# Reading a minibinder interface on 5-formyltetrahydrofolate cyclo-ligase

The target, 5-formyltetrahydrofolate cyclo-ligase: MTDARAAAKEEIRAAHRRQRATRSAADLDVAGNGLAHHGLAWLRAQHLDAGTTVCAYWSVGMEPPTQPLLTALHDAGYQVLLPVCEPHRELSWVHWTPGVAFTRSRYAPIDEPVGPAQPTAVAAAADVLFLPATAVDASGNRIGQGGGYYDVFLTHLTTAGSQVAQAAIVFDAELLPPRSIPAEPLDRPVPNVLTPSGLHRLDQTE

The starting design, a 79-residue minibinder: SKAEEDLRYVNSLIDLIKKADRKIAKDKRDLREAKRAGSKKAQRKARRDLRSSKNFRRYLLREIRKYSRLYRKHYREEQ

Computed backbone of the complex, before any changes:
């Protein structure tokens, strides 16, 4: 990644962090409910049965709130896995149900569910992955929080030949026009974006 | 314990082989249906899906071997 690409990404990240900080509690409630509604509808549109494994994440701070989505998935009978940060930017995965205890991550500013860890291969076998992002553009380029954990995890999925259906979660204003985010040569575009207003398929052609 | 965790991983991965086998069977059906329909686009997709599903099954087998070795190592260490 060049210095110019890194600076452009950080400018977007900082702007979106400021915009997120302006949202009220009521705005976040509406956003969370929209994510829950549309996220669950996306799984049902794929005809995914109860017992299907869904990888998601526990939002923190002013992120788009995922907790209503997680509850909706659980109540519909899906198996929800949440990430735990491990050394060397690796992720393990823990089954989540409402009421499980959380602890602060040793490696990143997130909360992690307490429970038996599962390896990357179990998550790679999941049918759906909801992943965090600070921004996504209509070309499928994504900006994360800068820790690199999902970049490493997505590389593992590609190497494994995982066919998991992926959607990044952002607020509506954070889904940007095509080619707004600098692309890395080996990055694979994210195929879907979930926002409070809906599920957006990113059908990327030249 | 670490050995108990390794064994849990192996058992989970063995269950996932069953899911991978179902996916391969589905991909084979999709390819047959695409051939009957005469759709070259659908055939290309079904062939890609089948290759990916077979590759993923091989990946799961490698992971089973890895955690089986770790299980034996940690079991000995915990005696």

The site on the target includes a loop from Pro116 to Pro119, a helical patch of small nonpolar residues (Ala121, Val122, Ala124 and Ala125), acidic Asp127, and a stretch from Ala160 to Gln163. The binder faces it with two helices.

All structures and outcomes here are computed, and none is confirmed by experiment. Each trial edits the parent, the best design so far, and is judged against it.

## Trial 1: K19L

Does the K19L variant outperform the parent at binding?

Prediction: No, it underperforms badly. In the parent, binder Lys19 on helix 1 forms a salt bridge with target Asp127 and a hydrogen bond to the backbone of Ala125. Leucine can do neither, which may explain why the variant has no reliable placement on the target.

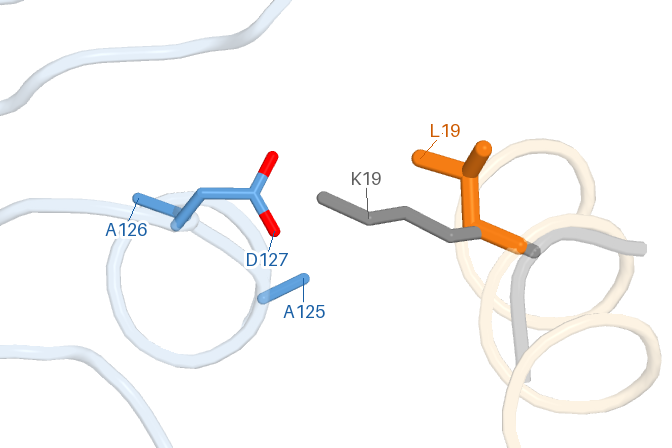
K19L overlaid on the parent's pose, with the old side chain gray, the new one orange, and target Ala125, Ala126 and Asp127 blue. Only one of the repeated predictions is pictured each time, with dashes for its possible hydrogen bonds; the text goes by what most predictions agree on, which may be fewer bonds.

## Trial 2: K23H

Is K23H predicted to strengthen or weaken binding?

Prediction: It weakens binding sharply. Binder Lys23 on helix 1 hydrogen-bonds to target Gln163, whereas histidine only grazes Gln163 and Asp127. The shorter, mostly neutral ring probably suits this polar edge less well.

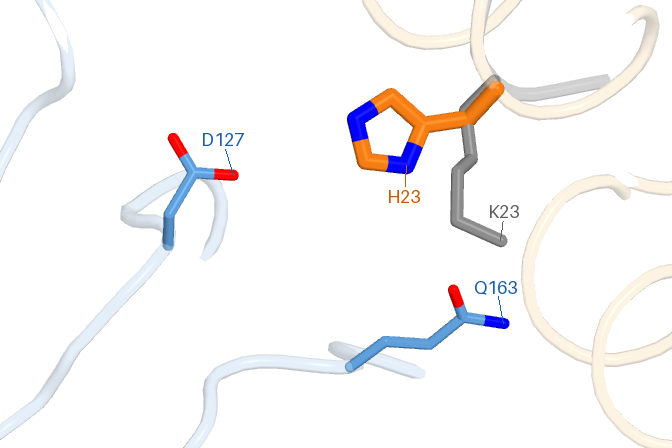
K23H beside target Asp127 and Gln163.

## Trial 3: K40R

Would you say K40R makes a better or a worse binder?

Prediction: Neither; it stays comparable. At this helix 2 position, neither lysine nor arginine keeps in touch with the target, and the charge is unchanged. The parent retains lysine.

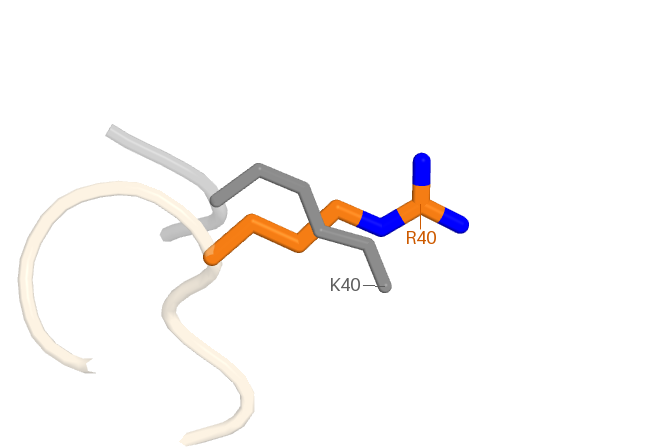
K40R, with no target residue near enough to draw.

## Trial 4: L16K and E63L

Does the variant with L16K and E63L outperform the parent?

Prediction: No, it falls far behind. Binder Leu16 on helix 1 rests against target Val122 and Ala125, while Glu63 on helix 2 meets target Ala121. The variant cannot be placed with confidence. Putting a charge on a nonpolar patch is a plausible cause, but the edits are not tested separately.

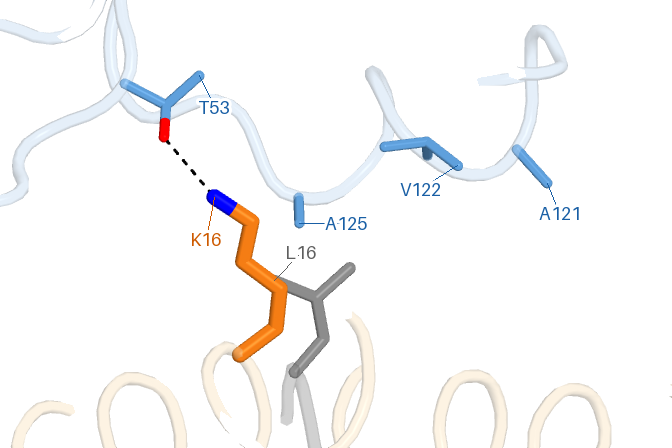
L16K with target Thr53, Ala121, Val122 and Ala125.

## Trial 5: S52L

Should we expect S52L to strengthen or weaken binding?

Prediction: It strengthens binding. Both serine and leucine at this helix 2 position lie against target Gln163, but leucine offers more nonpolar surface. Binder Phe56 also gains a backbone-to-backbone hydrogen bond with target Ala160, suggesting that the helix sits more snugly. S52L is carried forward.

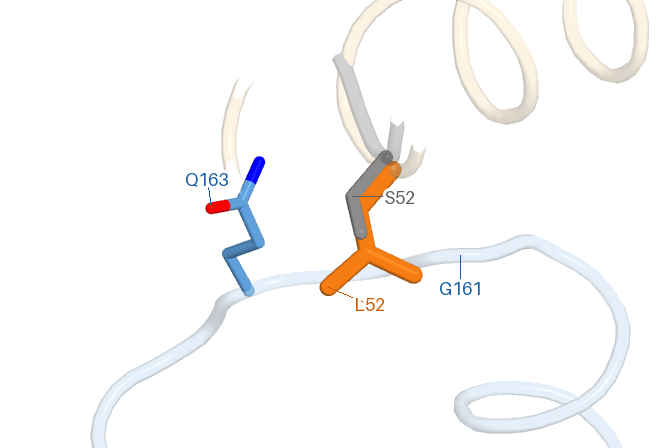
S52L beside target Gly161 and Gln163.

## Trial 6: D49N and E63W

Do D49N and E63W give us a better or a worse binder?

Prediction: A much worse binder. On helix 2, asparagine brushes target Gln163 just as binder Asp49 does. Tryptophan makes fuller contact with target Ala121 than glutamate, and binder Tyr59 picks up target Thr159.

Yet hydrogen bonds disappear from binder Tyr9, Ser53 and Phe56 to target Ala117, Gln163 and Ala160, respectively. The bulky ring may shift the binder, although D49N could share the blame.

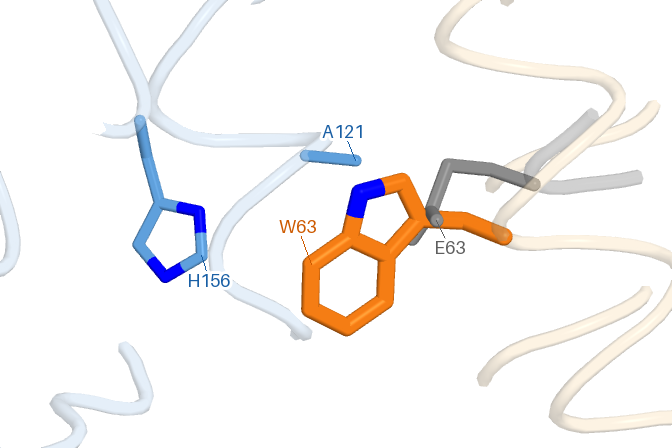
E63W near target Ala121 and His156.

## Trial 7: L16F and F56I

With L16F and F56I, does the binder outdo its parent?

Prediction: No, it does far worse. Binder Leu16 covers target Val122 and Ala125, while Phe56 on helix 2 spans target Ala124, Ala125 and Ala160 through Ser162. No dependable complex emerges for the variant. Crowding at position 16, lost coverage at 56, or both could be responsible.

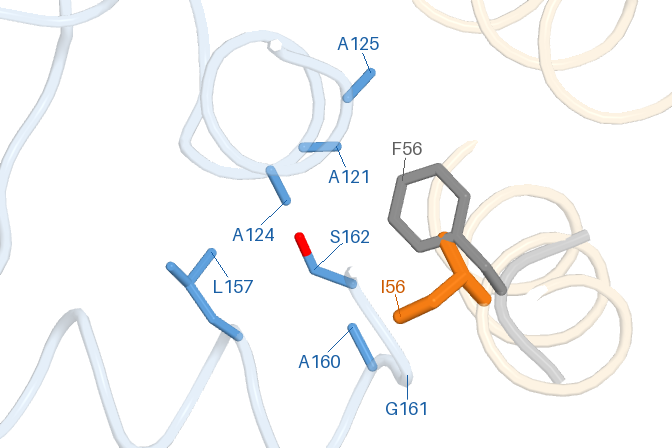
F56I overlaid on the parent's pose, amid target residues including Ala124, Ala125 and Ala160 through Ser162.

## Trial 8: R8I and Y59L

Are R8I and Y59L predicted to strengthen or weaken binding?

Prediction: They weaken it greatly. Binder Arg8 on helix 1 lies along target Pro116 and hydrogen-bonds to the Ala117 backbone. Binder Tyr59 on helix 2 bridges target Ala121 and Ala160. Isoleucine's side chain cannot donate that bond and leucine lacks tyrosine's reach, so either edit might account for the variant's uncertain placement.

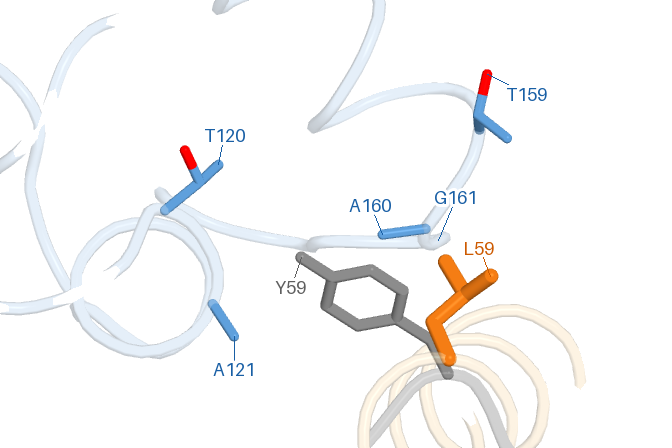
Y59L overlaid on the parent's pose, near target Thr120, Ala121 and Thr159 through Gly161.

## Trial 9: L16R and Y59Q

How would you judge L16R with Y59Q: a better binder or a worse one?

Prediction: A far worse one. Binder Leu16 and Tyr59 both cover small nonpolar target residues, and with them replaced the design finds no convincing orientation. Charged arginine and polar glutamine probably match that surface poorly, though their effects cannot be separated.

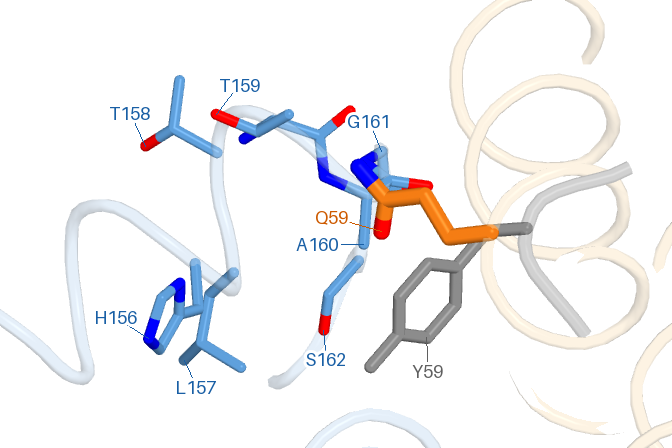
Y59Q overlaid on the parent's pose, with target His156 through Ser162.

## Trial 10: Y59M

Does the Y59M variant outperform the parent?

Prediction: No, it underperforms by a wide margin. Replacing binder Tyr59 alone is enough to leave the complex in doubt. Methionine is nonpolar too, so the contact with target Ala121 and Ala160 seems to need something more specific, perhaps a broad, rigid ring.

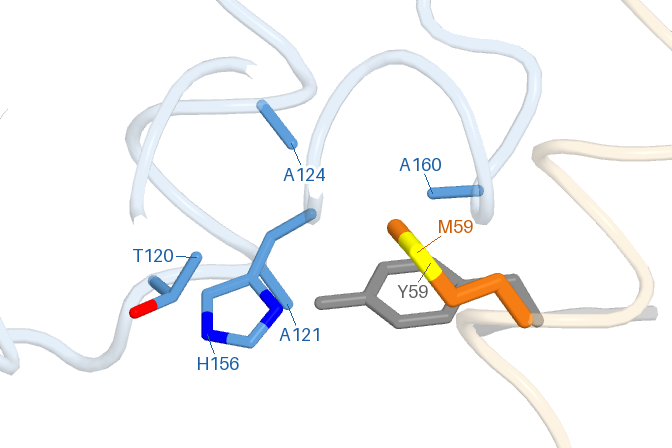
Y59M overlaid on the parent's pose, with target Thr120, Ala121, Ala124, His156 and Ala160.

## Trial 11: Y9H

Is Y9H expected to strengthen or weaken binding?

Prediction: Neither; binding stays about the same. Binder Tyr9 on helix 1 lies across target Ala117 through Pro119 and hydrogen-bonds to the Ala117 backbone. Histidine keeps only the Pro119 contact, suggesting that the others contribute little. The parent retains tyrosine.

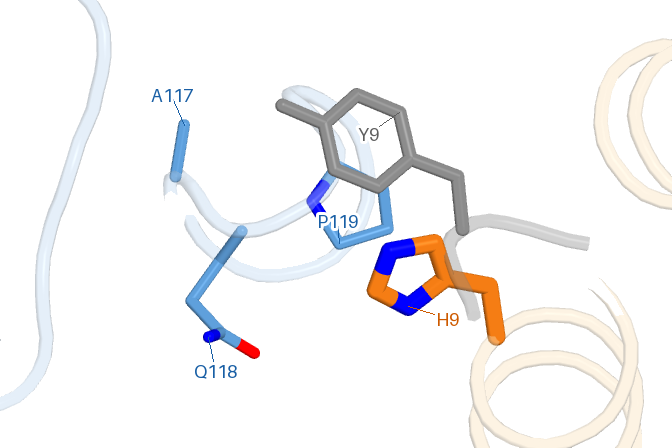
Y9H beside target Ala117, Gln118 and Pro119.

## Trial 12: S53Y

Does S53Y turn this into a better or a worse binder?

Prediction: A much worse binder. Binder Ser53 on helix 2 hydrogen-bonds to target Gln163, and the tyrosine variant has no trustworthy fit. Tyrosine also carries a hydroxyl, but at the end of a large ring for which there is probably no room.

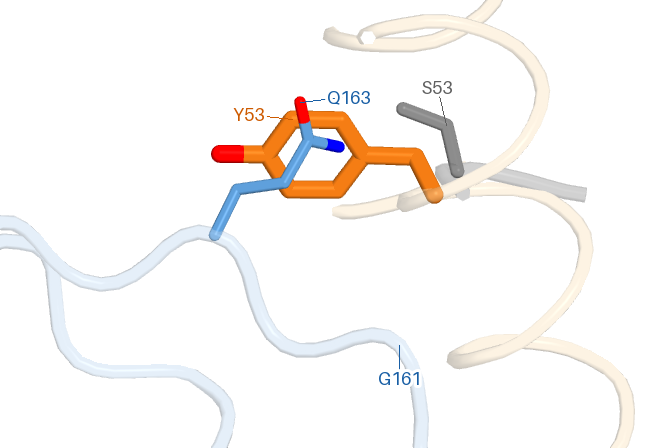
S53Y overlaid on the parent's pose, beside target Gly161 and Gln163.

## Trial 13: L13Y and E63I

Does the variant with L13Y and E63I surpass the parent?

Prediction: No, it falls far short. Binder Leu13 on helix 1 and Glu63 on helix 2 only skim target Ala121, yet replacing them leaves the binder's position unresolved. Such light contacts do not explain so large a loss.

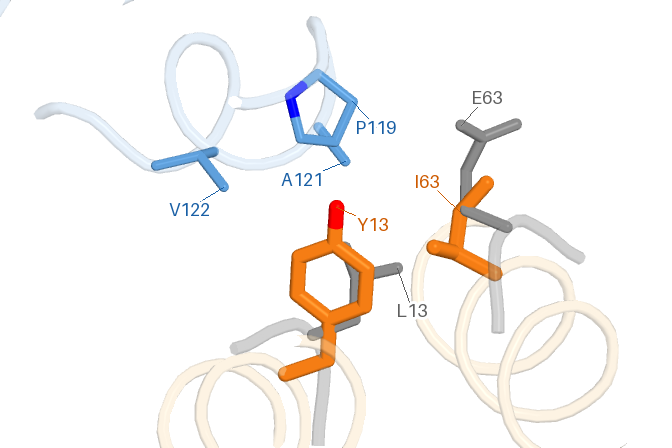
L13Y and E63I with target Pro119, Ala121 and Val122.

## Trial 14: F56L and E63M

Should F56L and E63M strengthen or weaken binding?

Prediction: They weaken it. Leucine preserves much of binder Phe56's packing and its backbone bond to target Ala160, but loses target Gly161 and Ser162. Binder Met63 and Leu13 both settle against target Ala121. That added packing may fail to repay the missing ring, or methionine may carry its own cost.

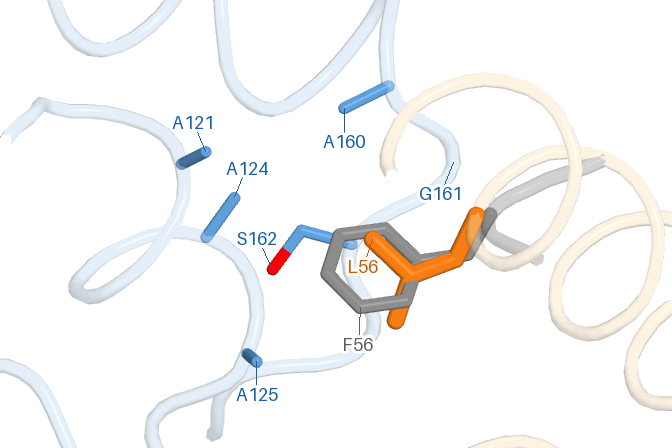
F56L with target Ala121, Ala124, Ala125 and Ala160 through Ser162.

## Trial 15: E5R and N55K

Would you expect a better or a worse binder from E5R and N55K?

Prediction: A better binder. Position 5 on helix 1 has no lasting target contact before or after. On helix 2, Asn55 hydrogen-bonds to the backbone of target Thr159 and Ala160, whereas lysine lies against Ala160 and Gly161. Binder Ser12 gains a hydrogen bond to target Gln118, while binder Tyr9 loses its bond to target Ala117.

Lysine's long chain may cover this surface better, but either edit could contribute. Both are carried forward.

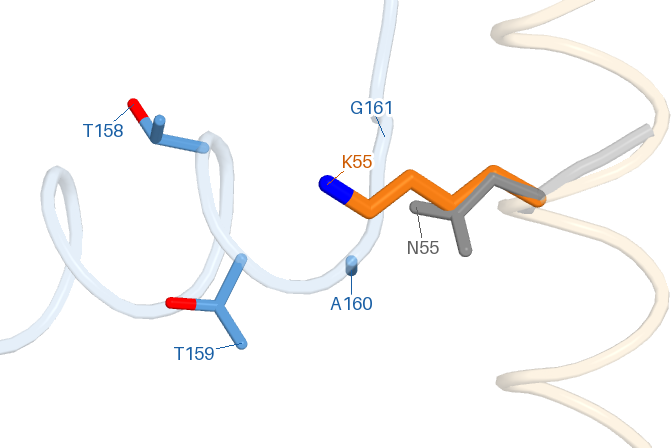
N55K beside target Thr158 through Gly161.

## Trial 16: K55N and F56L

Does the variant with K55N and F56L outperform the parent?

Prediction: No, it underperforms. Binder Asn55 regains its hydrogen bonds in place of lysine's packing. Binder Leu56 keeps the backbone bond to target Ala160, but its packing shrinks to Ala124 and Ala125, and binder Ser53 loses its bond to target Gln163. New contacts from binder Leu13 to target Pro119 and binder Leu52 to target Gly161 apparently do not compensate.

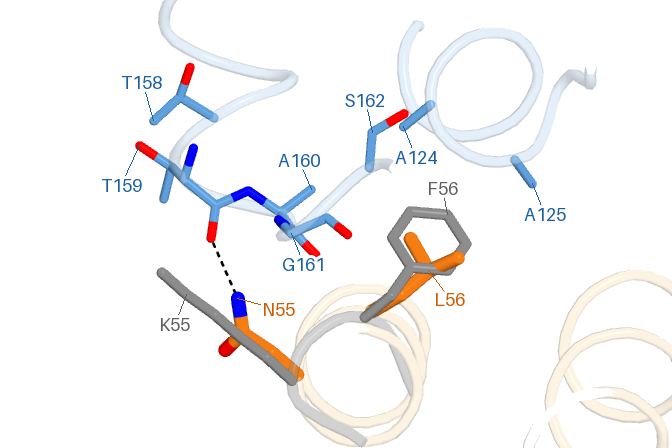
F56L and K55N with target Ala124, Ala125 and Thr158 through Ser162.

## Trial 17: K23A and K55A

Are K23A and K55A predicted to strengthen or weaken binding?

Prediction: They weaken it. In this parent, binder Lys23 only grazes target Gln163, while binder Lys55 covers target Ala160 and Gly161. Neither new alanine holds a contact.

Binder Lys19 also loses its salt bridge, Ser53 its hydrogen bond, and Phe56 its contact with target Gly161, although binder Leu13 and Leu16 pick up target Pro119 and Ala121, respectively. One or both lysines may help position their neighbours, and the parent keeps both.

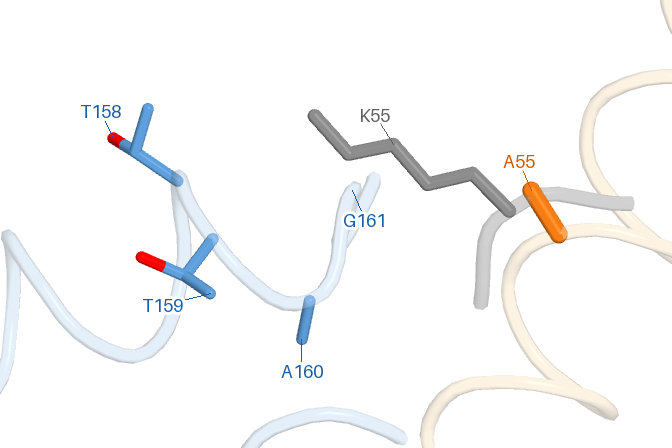
K55A beside target Thr158 through Gly161.

## What this target wants

The best design carries E5R, S52L and N55K. It is predicted to bind far better than the start, with a confidently modelled interface.

Its sequence: SKAERDLRYVNSLIDLIKKADRKIAKDKRDLREAKRAGSKKAQRKARRDLRLSKKFRRYLLREIRKYSRLYRKHYREEQ

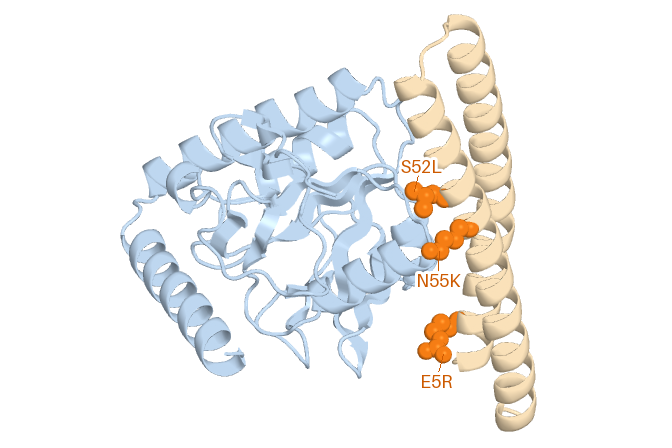
The final complex, with the target pale blue, the binder pale orange, and the side chains changed by E5R, S52L and N55K as orange spheres.

At the centre, the predictions favor well-fitted nonpolar surface over the target's alanine-rich patch, supplied by binder Leu16 and the rings of Phe56 and Tyr59. The case is clearest for Tyr59, since the other two change only alongside other edits.

At the polar edge, they favor binder Lys19 against target Asp127, lysine over histidine at binder position 23, and a small hydrogen-bonding Ser53 facing target Gln163, with Leu52 packed alongside. Binder Lys55 over target Ala160 and Gly161 is favored in combination with Arg5. Binder Arg8 is worth keeping by the target's Pro116 loop, though it is never changed alone, while binder positions 9 and 40 tolerate histidine and arginine, respectively.

The predictions argue against removing the charge at binder position 19, adding bulk at 53, or giving up the ring at 59. Paired edits also counsel against charged or aromatic residues at 16, aliphatic ones at 56, and hydrophobic replacements for Glu63, even where those replacements add local packing.